The target is a heavy-metal-associated domain-containing protein from Bacteroidota.

Target sequence: MKTTLEIQNLKCNGCASTITNRLSELDSIKKVTVDVDKNAVTFEFDADDTLELVKKELHKLGYPLVGEDNKFPTKAKSYVSCAIGRMNS
Starting binder: DLEEILRELKRLTRKLQNTDDREEIKRLIKQVFRYIRMYEKLEAEMGEEDGEDDDELEEEEEEILEEFDNQ

The two are predicted to dock like this:
Amino acid sequence: MKTTLEIQNLKCNGCASTITNRLSELDSIKKVTVDVDKNAVTFEFDADDTLELVKKELHKLGYPLVGEDNKFPTKAKSYVSCAIGRMNS
Amino acid sequence: DLEEILRELKRLTRKLQNTDDREEIKRLIKQVFRYIRMYEKLEAEMGEEDGEDDDELEEEEEEILEEFDNQ
Repeated sequence: MKTTLEIQNLKCNGCASTITNRLSELDSIKKVTVDVDKNAVTFEFDADDTLELVKKELHKLGYPLVGEDNKFPTKAKSYVSCAIGRMNS
Repeated sequence: DLEEILRELKRLTRKLQNTDDREEIKRLIKQVFRYIRMYEKLEAEMGEEDGEDDDELEEEEEEILEEFDNQ
């Protein structure tokens, strides 16, 4: 199964690096791709449980799906995630 | 109050954007999560539904810092 999720707060390639690394650690996920210009994450998965884990992980990193609540504490997490990505590049 | 916490969070995120020093980034990450926990506590005290609790936020912080240290 393949899906593309639109997310909020995606700003830079550092953010993309963090998302790619964290999602690639999940079981039953493959071919994680982040498109910063389209604010989108694309991946292949084998189970519905994996999809829900991905959505939860993205929210924890500060990248809630479009339509989900995005209070500033959530946005603040995206700045942390971006900083980590800059340091890992 | 909540406005003061948000003001500090915004200040900390600006510092995160403007530094490439690893030790400063690590310090700022810890402060960001400290203020997020304060925000969620104060929101809960005001009788609103809880979002994430302290245990969830602490676990998130630990995961992030572990990843940072293991580069």

Every structure and every effect on binding described here comes from a structure prediction model, not from a laboratory measurement.

## Trial 1: L6E + E43A + E67D

Q: The starting binder is our first incumbent. On helix 1, its Leu6 rests against the target's Pro73. On helix 2, Glu43 forms a salt bridge with the target's Lys71, and on helix 3, Glu67 forms one with the target's Arg22. Do L6E + E43A + E67D reduce the binder's affinity for the target?

A: No, predicted affinity seems steady, and the incumbent stays. Glu6 now leans on the target's Phe72, while Ala43 touches nothing lasting. Asp67 keeps the bridge to Arg22, probably because it keeps the negative charge, though it also sits near the target's like-charged Glu25.

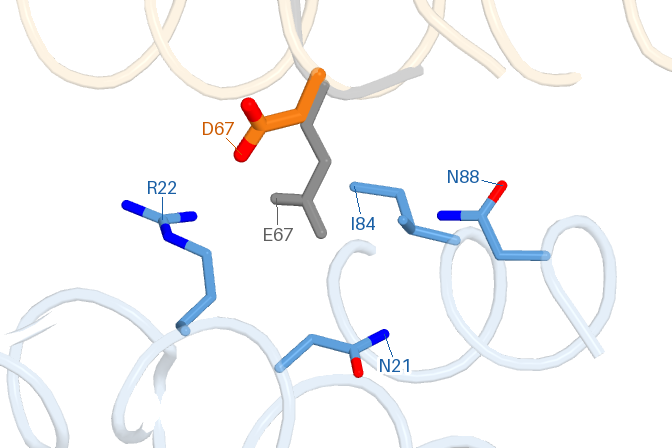
E67D, with the old side chain in gray, the new one in orange, and the target's Asn21, Arg22, Ile84 and Asn88 in blue. Here and below, any dashes link polar atoms that lie close in one sampled model; the text goes by what most predictions agree on, which may be fewer bonds.

## Trial 2: E60F + F68V

Q: Both positions are on helix 3. Glu60 lies against the target's Lys60 and forms a salt bridge with its Lys77; Phe68 covers the target's Met87. Do E60F + F68V make this binder a better binder?

A: Yes, by prediction they do, and this candidate becomes the incumbent. Phe60 reaches the target's Lys60, Leu61, Lys77 and Val80, while Val68 only grazes Ile84 and Met87. The likely gain is at position 60, where a large aromatic ring can cover more greasy surface than a charged chain, but the two mutations are not tested apart.

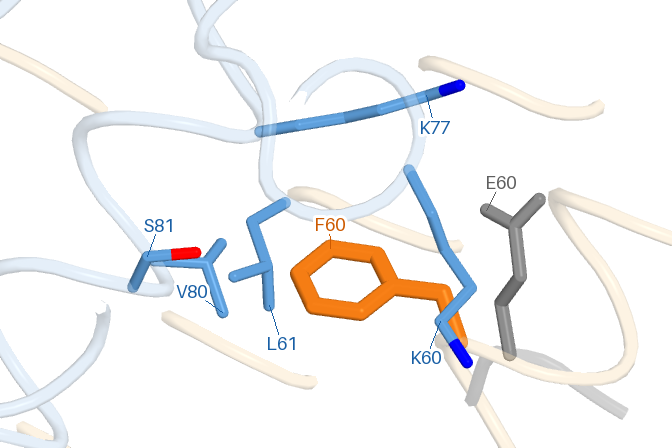
E60F beside the target's Lys60, Leu61, Lys77, Val80 and Ser81.

## Trial 3: Y39K + F60V

Q: Tyr39, on helix 2, touches the target's Pro73 in the starting binder. Phe60 has the four contacts we have just met. Is this binder a worse binder after Y39K + F60V than the incumbent is?

A: Yes, it is predicted to bind far worse, and the incumbent stays. The model finds no placement it trusts, so there are no new contacts to read. One plausible reason is that both aromatic rings are gone, and neither lysine nor the smaller valine replaces them.

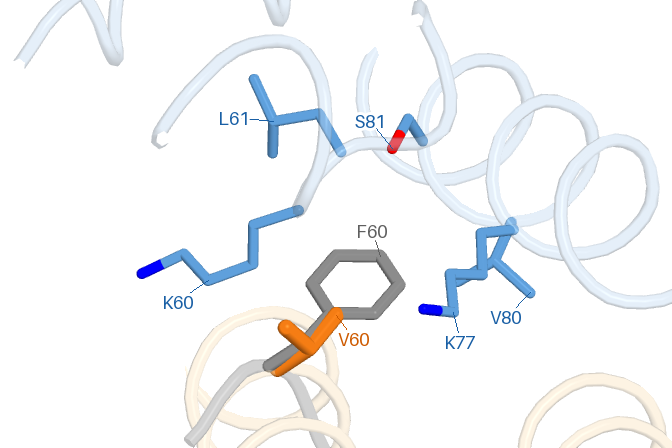
F60V laid onto the earlier design's pose, near the target's Lys60, Leu61, Lys77, Val80 and Ser81.

## Trial 4: E43H + E63P

Q: Glu43 pairs with the target's Lys71. Glu63, on helix 3, forms salt bridges with the target's Arg22 and Lys60, though the target's Glu57 is close by. Which better describes the E43H + E63P variant: a stronger binder than the incumbent, or a weaker one?

A: A weaker one, by prediction, so the incumbent stays. His43 makes no lasting contact and Pro63 merely brushes Arg22. The binder's Glu67 also loses its bridge to Arg22. Proline fits poorly inside a helix and carries no charge, which may account for much of this.

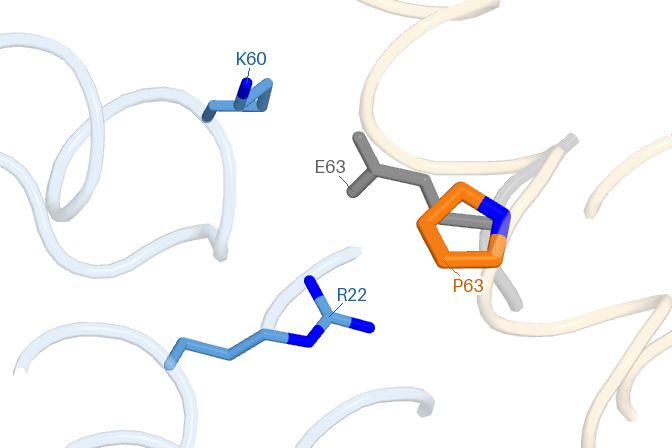
E63P beside the target's Arg22 and Lys60.

## Trial 5: E49F + E56D + F60R

Q: Glu49, in a loop, just grazes the target's Lys71. Glu56, on helix 3, hydrogen-bonds to the target's His59 and to the backbone of its Lys60, and forms a salt bridge with its Lys77. Phe60 holds its greasy patch. Does the E49F + E56D + F60R variant enhance binding of the binder to the target?

A: No, it is predicted to reduce binding, and the incumbent stays. Phe49 finds no lasting partner, and Asp56 keeps only a contact with Lys60. Arg60 ends up near the target's Arg22, where two positive charges probably repel.

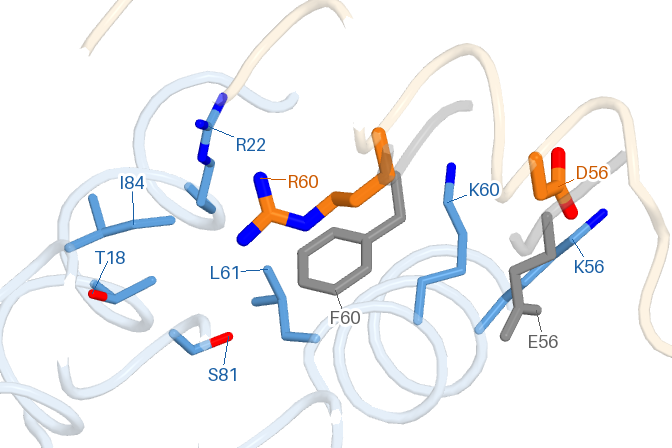
F60R and E56D near the target's Thr18, Arg22, Lys56, Lys60, Leu61, Ser81 and Ile84.

## Trial 6: L6M + Q17T + I64Q

Q: On helix 1, Leu6 lightly touches the target's Phe72 and Pro73, and Gln17 rests on its Tyr79. On helix 3, Ile64 sits against the target's Val80 and Ile84. Do L6M + Q17T + I64Q reduce the binder's affinity for the target?

A: Yes, predicted affinity seems to decrease, and the incumbent stays. Met6 contacts Phe72, and Thr17 barely reaches Tyr79 and Arg86. Gln64 still meets Val80 and Ile84, but a polar side chain is probably a poorer match for those two greasy ones.

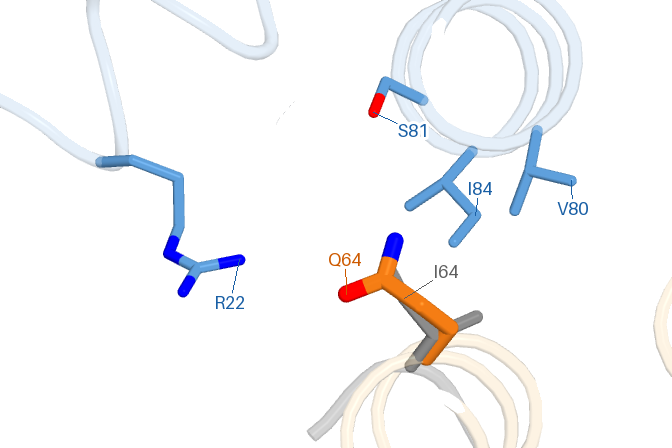
I64Q beside the target's Arg22, Val80, Ser81 and Ile84.

## Trial 7: L9I + V32I + M46E

Q: Leu9, on helix 1, touches the target's Phe72 and Pro73. On helix 2, Val32 touches the target's Val80, while Met46 touches nothing lasting. Do L9I + V32I + M46E make this binder a better binder?

A: No, a worse one by prediction, so the incumbent stays. Ile9 keeps Phe72 but loses Pro73, Ile32 keeps Val80, and Glu46 is still without a partner. Contacts from the binder's Thr13, Ile25 and Ile36 thin out too. The contacts don't show which mutation is responsible.

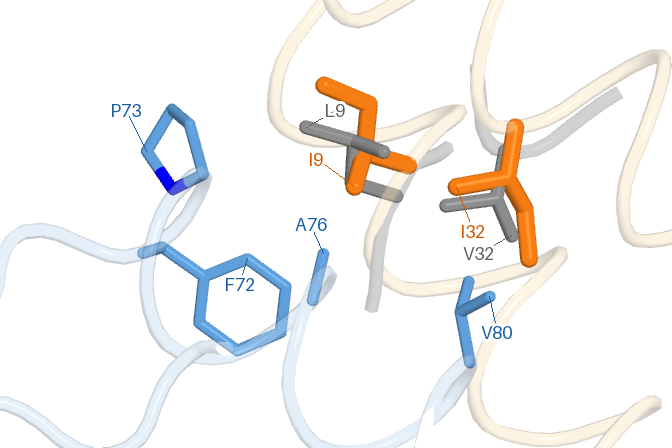
L9I and V32I near the target's Phe72, Pro73, Ala76 and Val80.

## Trial 8: L6F + E56R

Q: Leu6 grazes the target's Phe72 and Pro73, and Glu56 has its partners at His59, Lys60 and Lys77. Is this binder a worse binder after L6F + E56R than the incumbent is?

A: Yes, it is predicted to bind worse, and the incumbent stays. Phe6 settles on Phe72. Arg56 loses all of Glu56's partners and lies against the target's Lys56 instead. A positive chain among lysines is probably the wrong charge here.

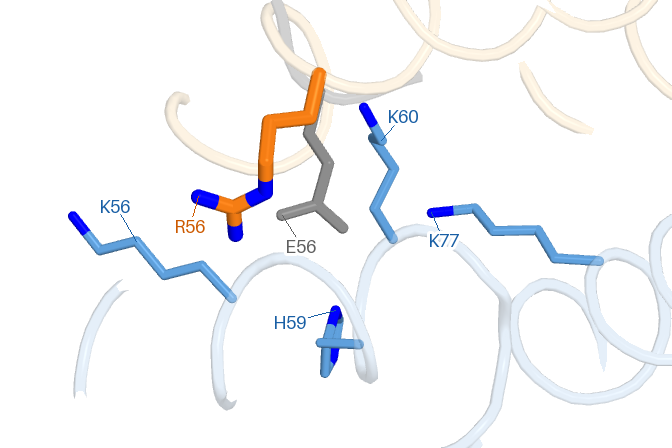
E56R near the target's Lys56, His59, Lys60 and Lys77.

## Trial 9: L9I + E43D

Q: Leu9 again touches the target's Phe72 and Pro73, and Glu43 pairs with its Lys71. Which better describes the L9I + E43D variant: a stronger binder than the incumbent, or a weaker one?

A: A weaker one, by prediction; the incumbent stays. Ile9 keeps only Phe72, and Asp43 loses Lys71, perhaps because its chain is shorter. That loss may not explain the result, since E43A gives up the same bridge in a candidate that holds steady.

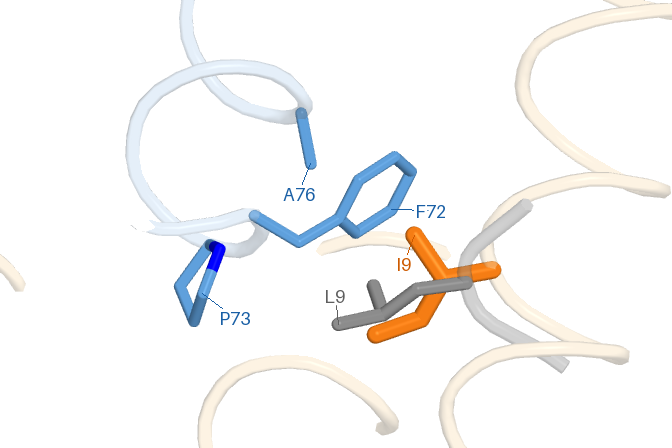
L9I beside the target's Phe72, Pro73 and Ala76.

## Trial 10: K10R + Q17N + E56Y

Q: On helix 1, Lys10 lies on the target's Phe72 and Gln17 on its Tyr79. Glu56 has its polar partners on helix 3. Does the K10R + Q17N + E56Y variant enhance binding of the binder to the target?

A: No, it is predicted to reduce binding, and the incumbent stays. Arg10 and Asn17 keep their contacts, but Tyr56 only skims Lys60. Tyrosine has no negative charge to offer Lys77, a likely part of the loss.

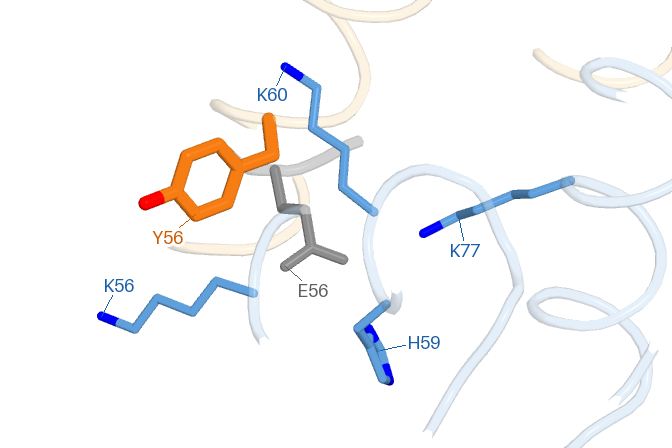
E56Y near the target's Lys56, His59, Lys60 and Lys77.

## Trial 11: Q17R + Q71M

Q: Gln17 rests on the target's Tyr79. Gln71, in the loop at the binder's end, touches nothing lasting in this incumbent. Do Q17R + Q71M reduce the binder's affinity for the target?

A: No, predicted affinity seems steady, and the incumbent stays. Arg17 keeps Tyr79, and Met71 gains the target's Ile84 and Met87, a natural greasy match. Why the added contact brings no predicted gain is unclear.

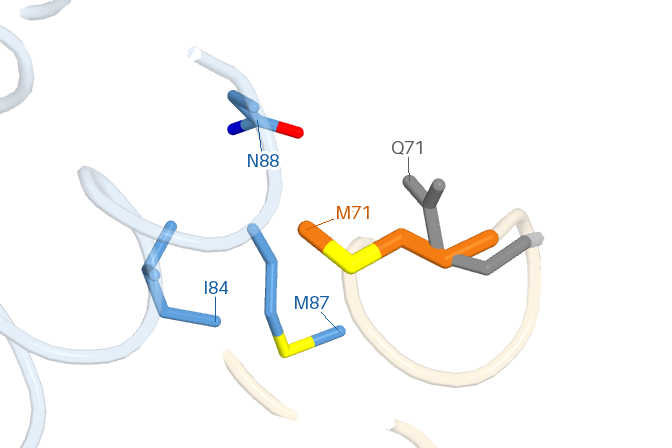
Q71M beside the target's Ile84, Met87 and Asn88.

## Trial 12: R22W + I36V + E40F

Q: All three positions are on helix 2. The binder's own Arg22 touches the target's Met87, Ile36 touches its Ala76, and Glu40 has no lasting contact. Do R22W + I36V + E40F make this binder a better binder?

A: No, a far worse one by prediction, and the incumbent stays. The model offers no placement it trusts, so no new contacts can be read and no single mutation can be blamed.

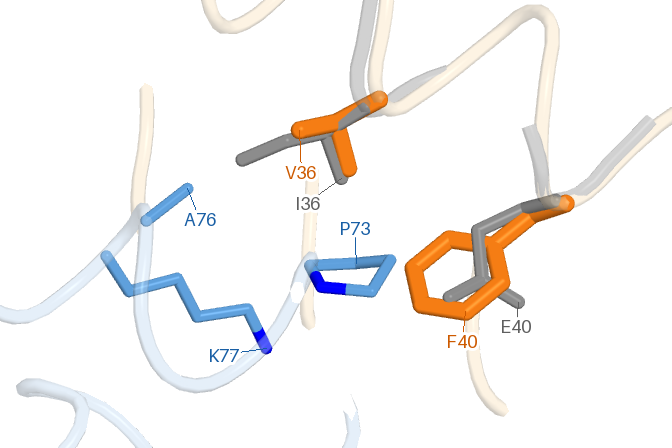
I36V and E40F laid onto the earlier design's pose, near the target's Pro73, Ala76 and Lys77.

## Trial 13: L6E + L9I + T13I

Q: All three positions are on helix 1. Leu6 grazes the target's Phe72 and Pro73, Leu9 touches both, and Thr13 touches Phe72, Ala76 and Tyr79. Is this binder a worse binder after L6E + L9I + T13I than the incumbent is?

A: No, it is predicted to bind better, and it becomes the incumbent. Glu6 and Ile9 both meet Phe72, and Ile13 meets Tyr79 and Val80. Nearby, the binder's Leu16 moves to Met87 and Tyr39 gains Phe72. Isoleucine is greasier than threonine, so T13I may help, but the three are not separated.

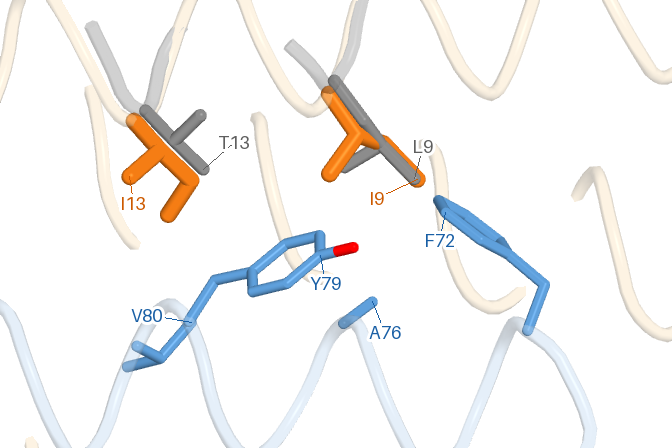
T13I and L9I, with the old binder laid onto the new pose, near the target's Phe72, Ala76, Tyr79 and Val80.

## Trial 14: Q17M + T19A + Q71N

Q: In the new incumbent, Gln17 touches the target's Ala83, Thr19 (in a loop) touches nothing lasting, and Gln71 hydrogen-bonds to the target's Asn88. Which better describes the Q17M + T19A + Q71N variant: a stronger binder than the incumbent, or a weaker one?

A: Neither; it is predicted to bind equivalently, and the incumbent stays. Met17 keeps Ala83 and adds Arg86, Ala19 remains idle, and Asn71 keeps its bond to Asn88, plausibly because it carries the same amide group.

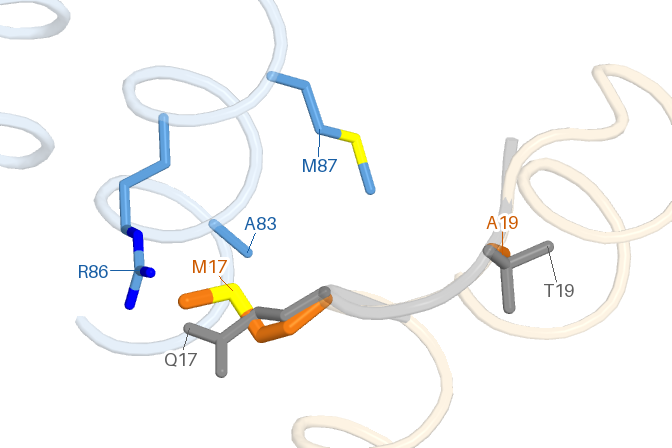
Q17M and T19A near the target's Ala83, Arg86 and Met87.

## Trial 15: I25M + E40Y

Q: Both positions are on helix 2. Ile25 touches the target's Met87, and Glu40 touches its Pro73. Does the I25M + E40Y variant enhance binding of the binder to the target?

A: No, it is predicted to reduce binding, and the incumbent stays. Met25 still meets Met87 and Tyr40 still meets Pro73, so the contacts don't explain the drop.

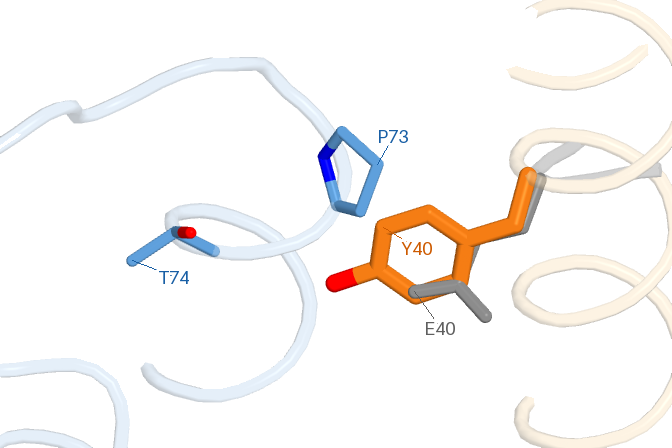
E40Y beside the target's Pro73 and Thr74.

## Trial 16: K10R + I36L

Q: Lys10, on helix 1, lies on the target's Tyr79. Ile36, on helix 2, touches its Pro73 and Ala76. Do K10R + I36L reduce the binder's affinity for the target?

A: Yes, predicted affinity seems to decrease, and the incumbent stays. Arg10 only grazes Phe72 and Tyr79. Leu36 keeps Pro73 but loses Ala76, and the binder's Phe33 loses Val80. Leucine's different shape may fit less well here, though K10R could also contribute.

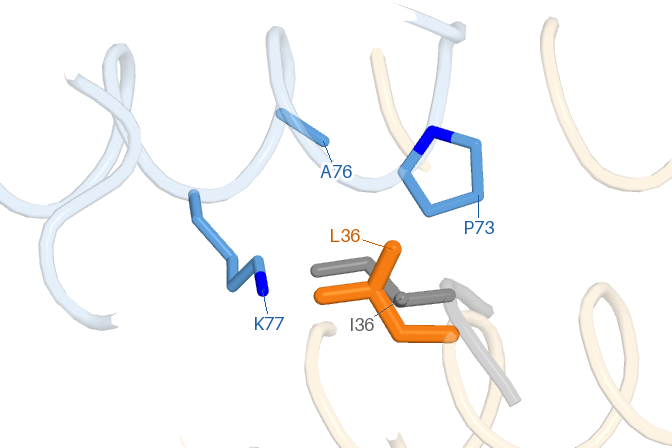
I36L beside the target's Pro73, Ala76 and Lys77.

## The final design

The best candidate by prediction is the one from trial 13, which carries L6E + L9I + T13I + E60F + F68V relative to the start.

Final binder: DLEEIEREIKRLIRKLQNTDDREEIKRLIKQVFRYIRMYEKLEAEMGEEDGEDDDELEEFEEEILEEVDNQ

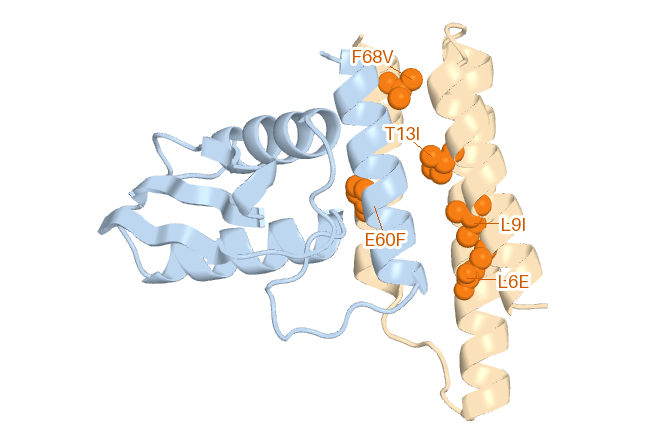
The whole final complex, with the target in pale blue, the binder in pale orange, and the side chains that differ from the start as orange spheres.

## What this target wants from a binder

Q: So what do the predictions favor?

A: Mutations always arrive in groups here, so each lesson is a leaning, not a proof.

On helix 3, they favor a large aromatic at position 60, against the target's Lys60, Leu61 and Lys77; valine and arginine there both appear in weaker candidates. They favor glutamate at 56, facing His59, Lys60 and Lys77, since aspartate, arginine and tyrosine all coincide with losses. An acid at 63 and 67 suits the target's Arg22, and at 67 aspartate seems to serve as well as glutamate. Position 64 looks best greasy, against Val80 and Ile84.

On helices 1 and 2, isoleucine at 13 and 36 and tyrosine at 39 belong to the best predicted surface, around Phe72, Pro73, Ala76, Tyr79 and Val80. Position 9 is ambiguous: L9I appears in two weaker candidates and one stronger one.

Some places look forgiving. Position 6 accepts glutamate, 17 accepts arginine or methionine, and 71 accepts methionine or asparagine, all without a predicted loss.

What to avoid? Positive charge at 56 or 60, proline within helix 3, and the assumption that a new contact must mean stronger predicted binding.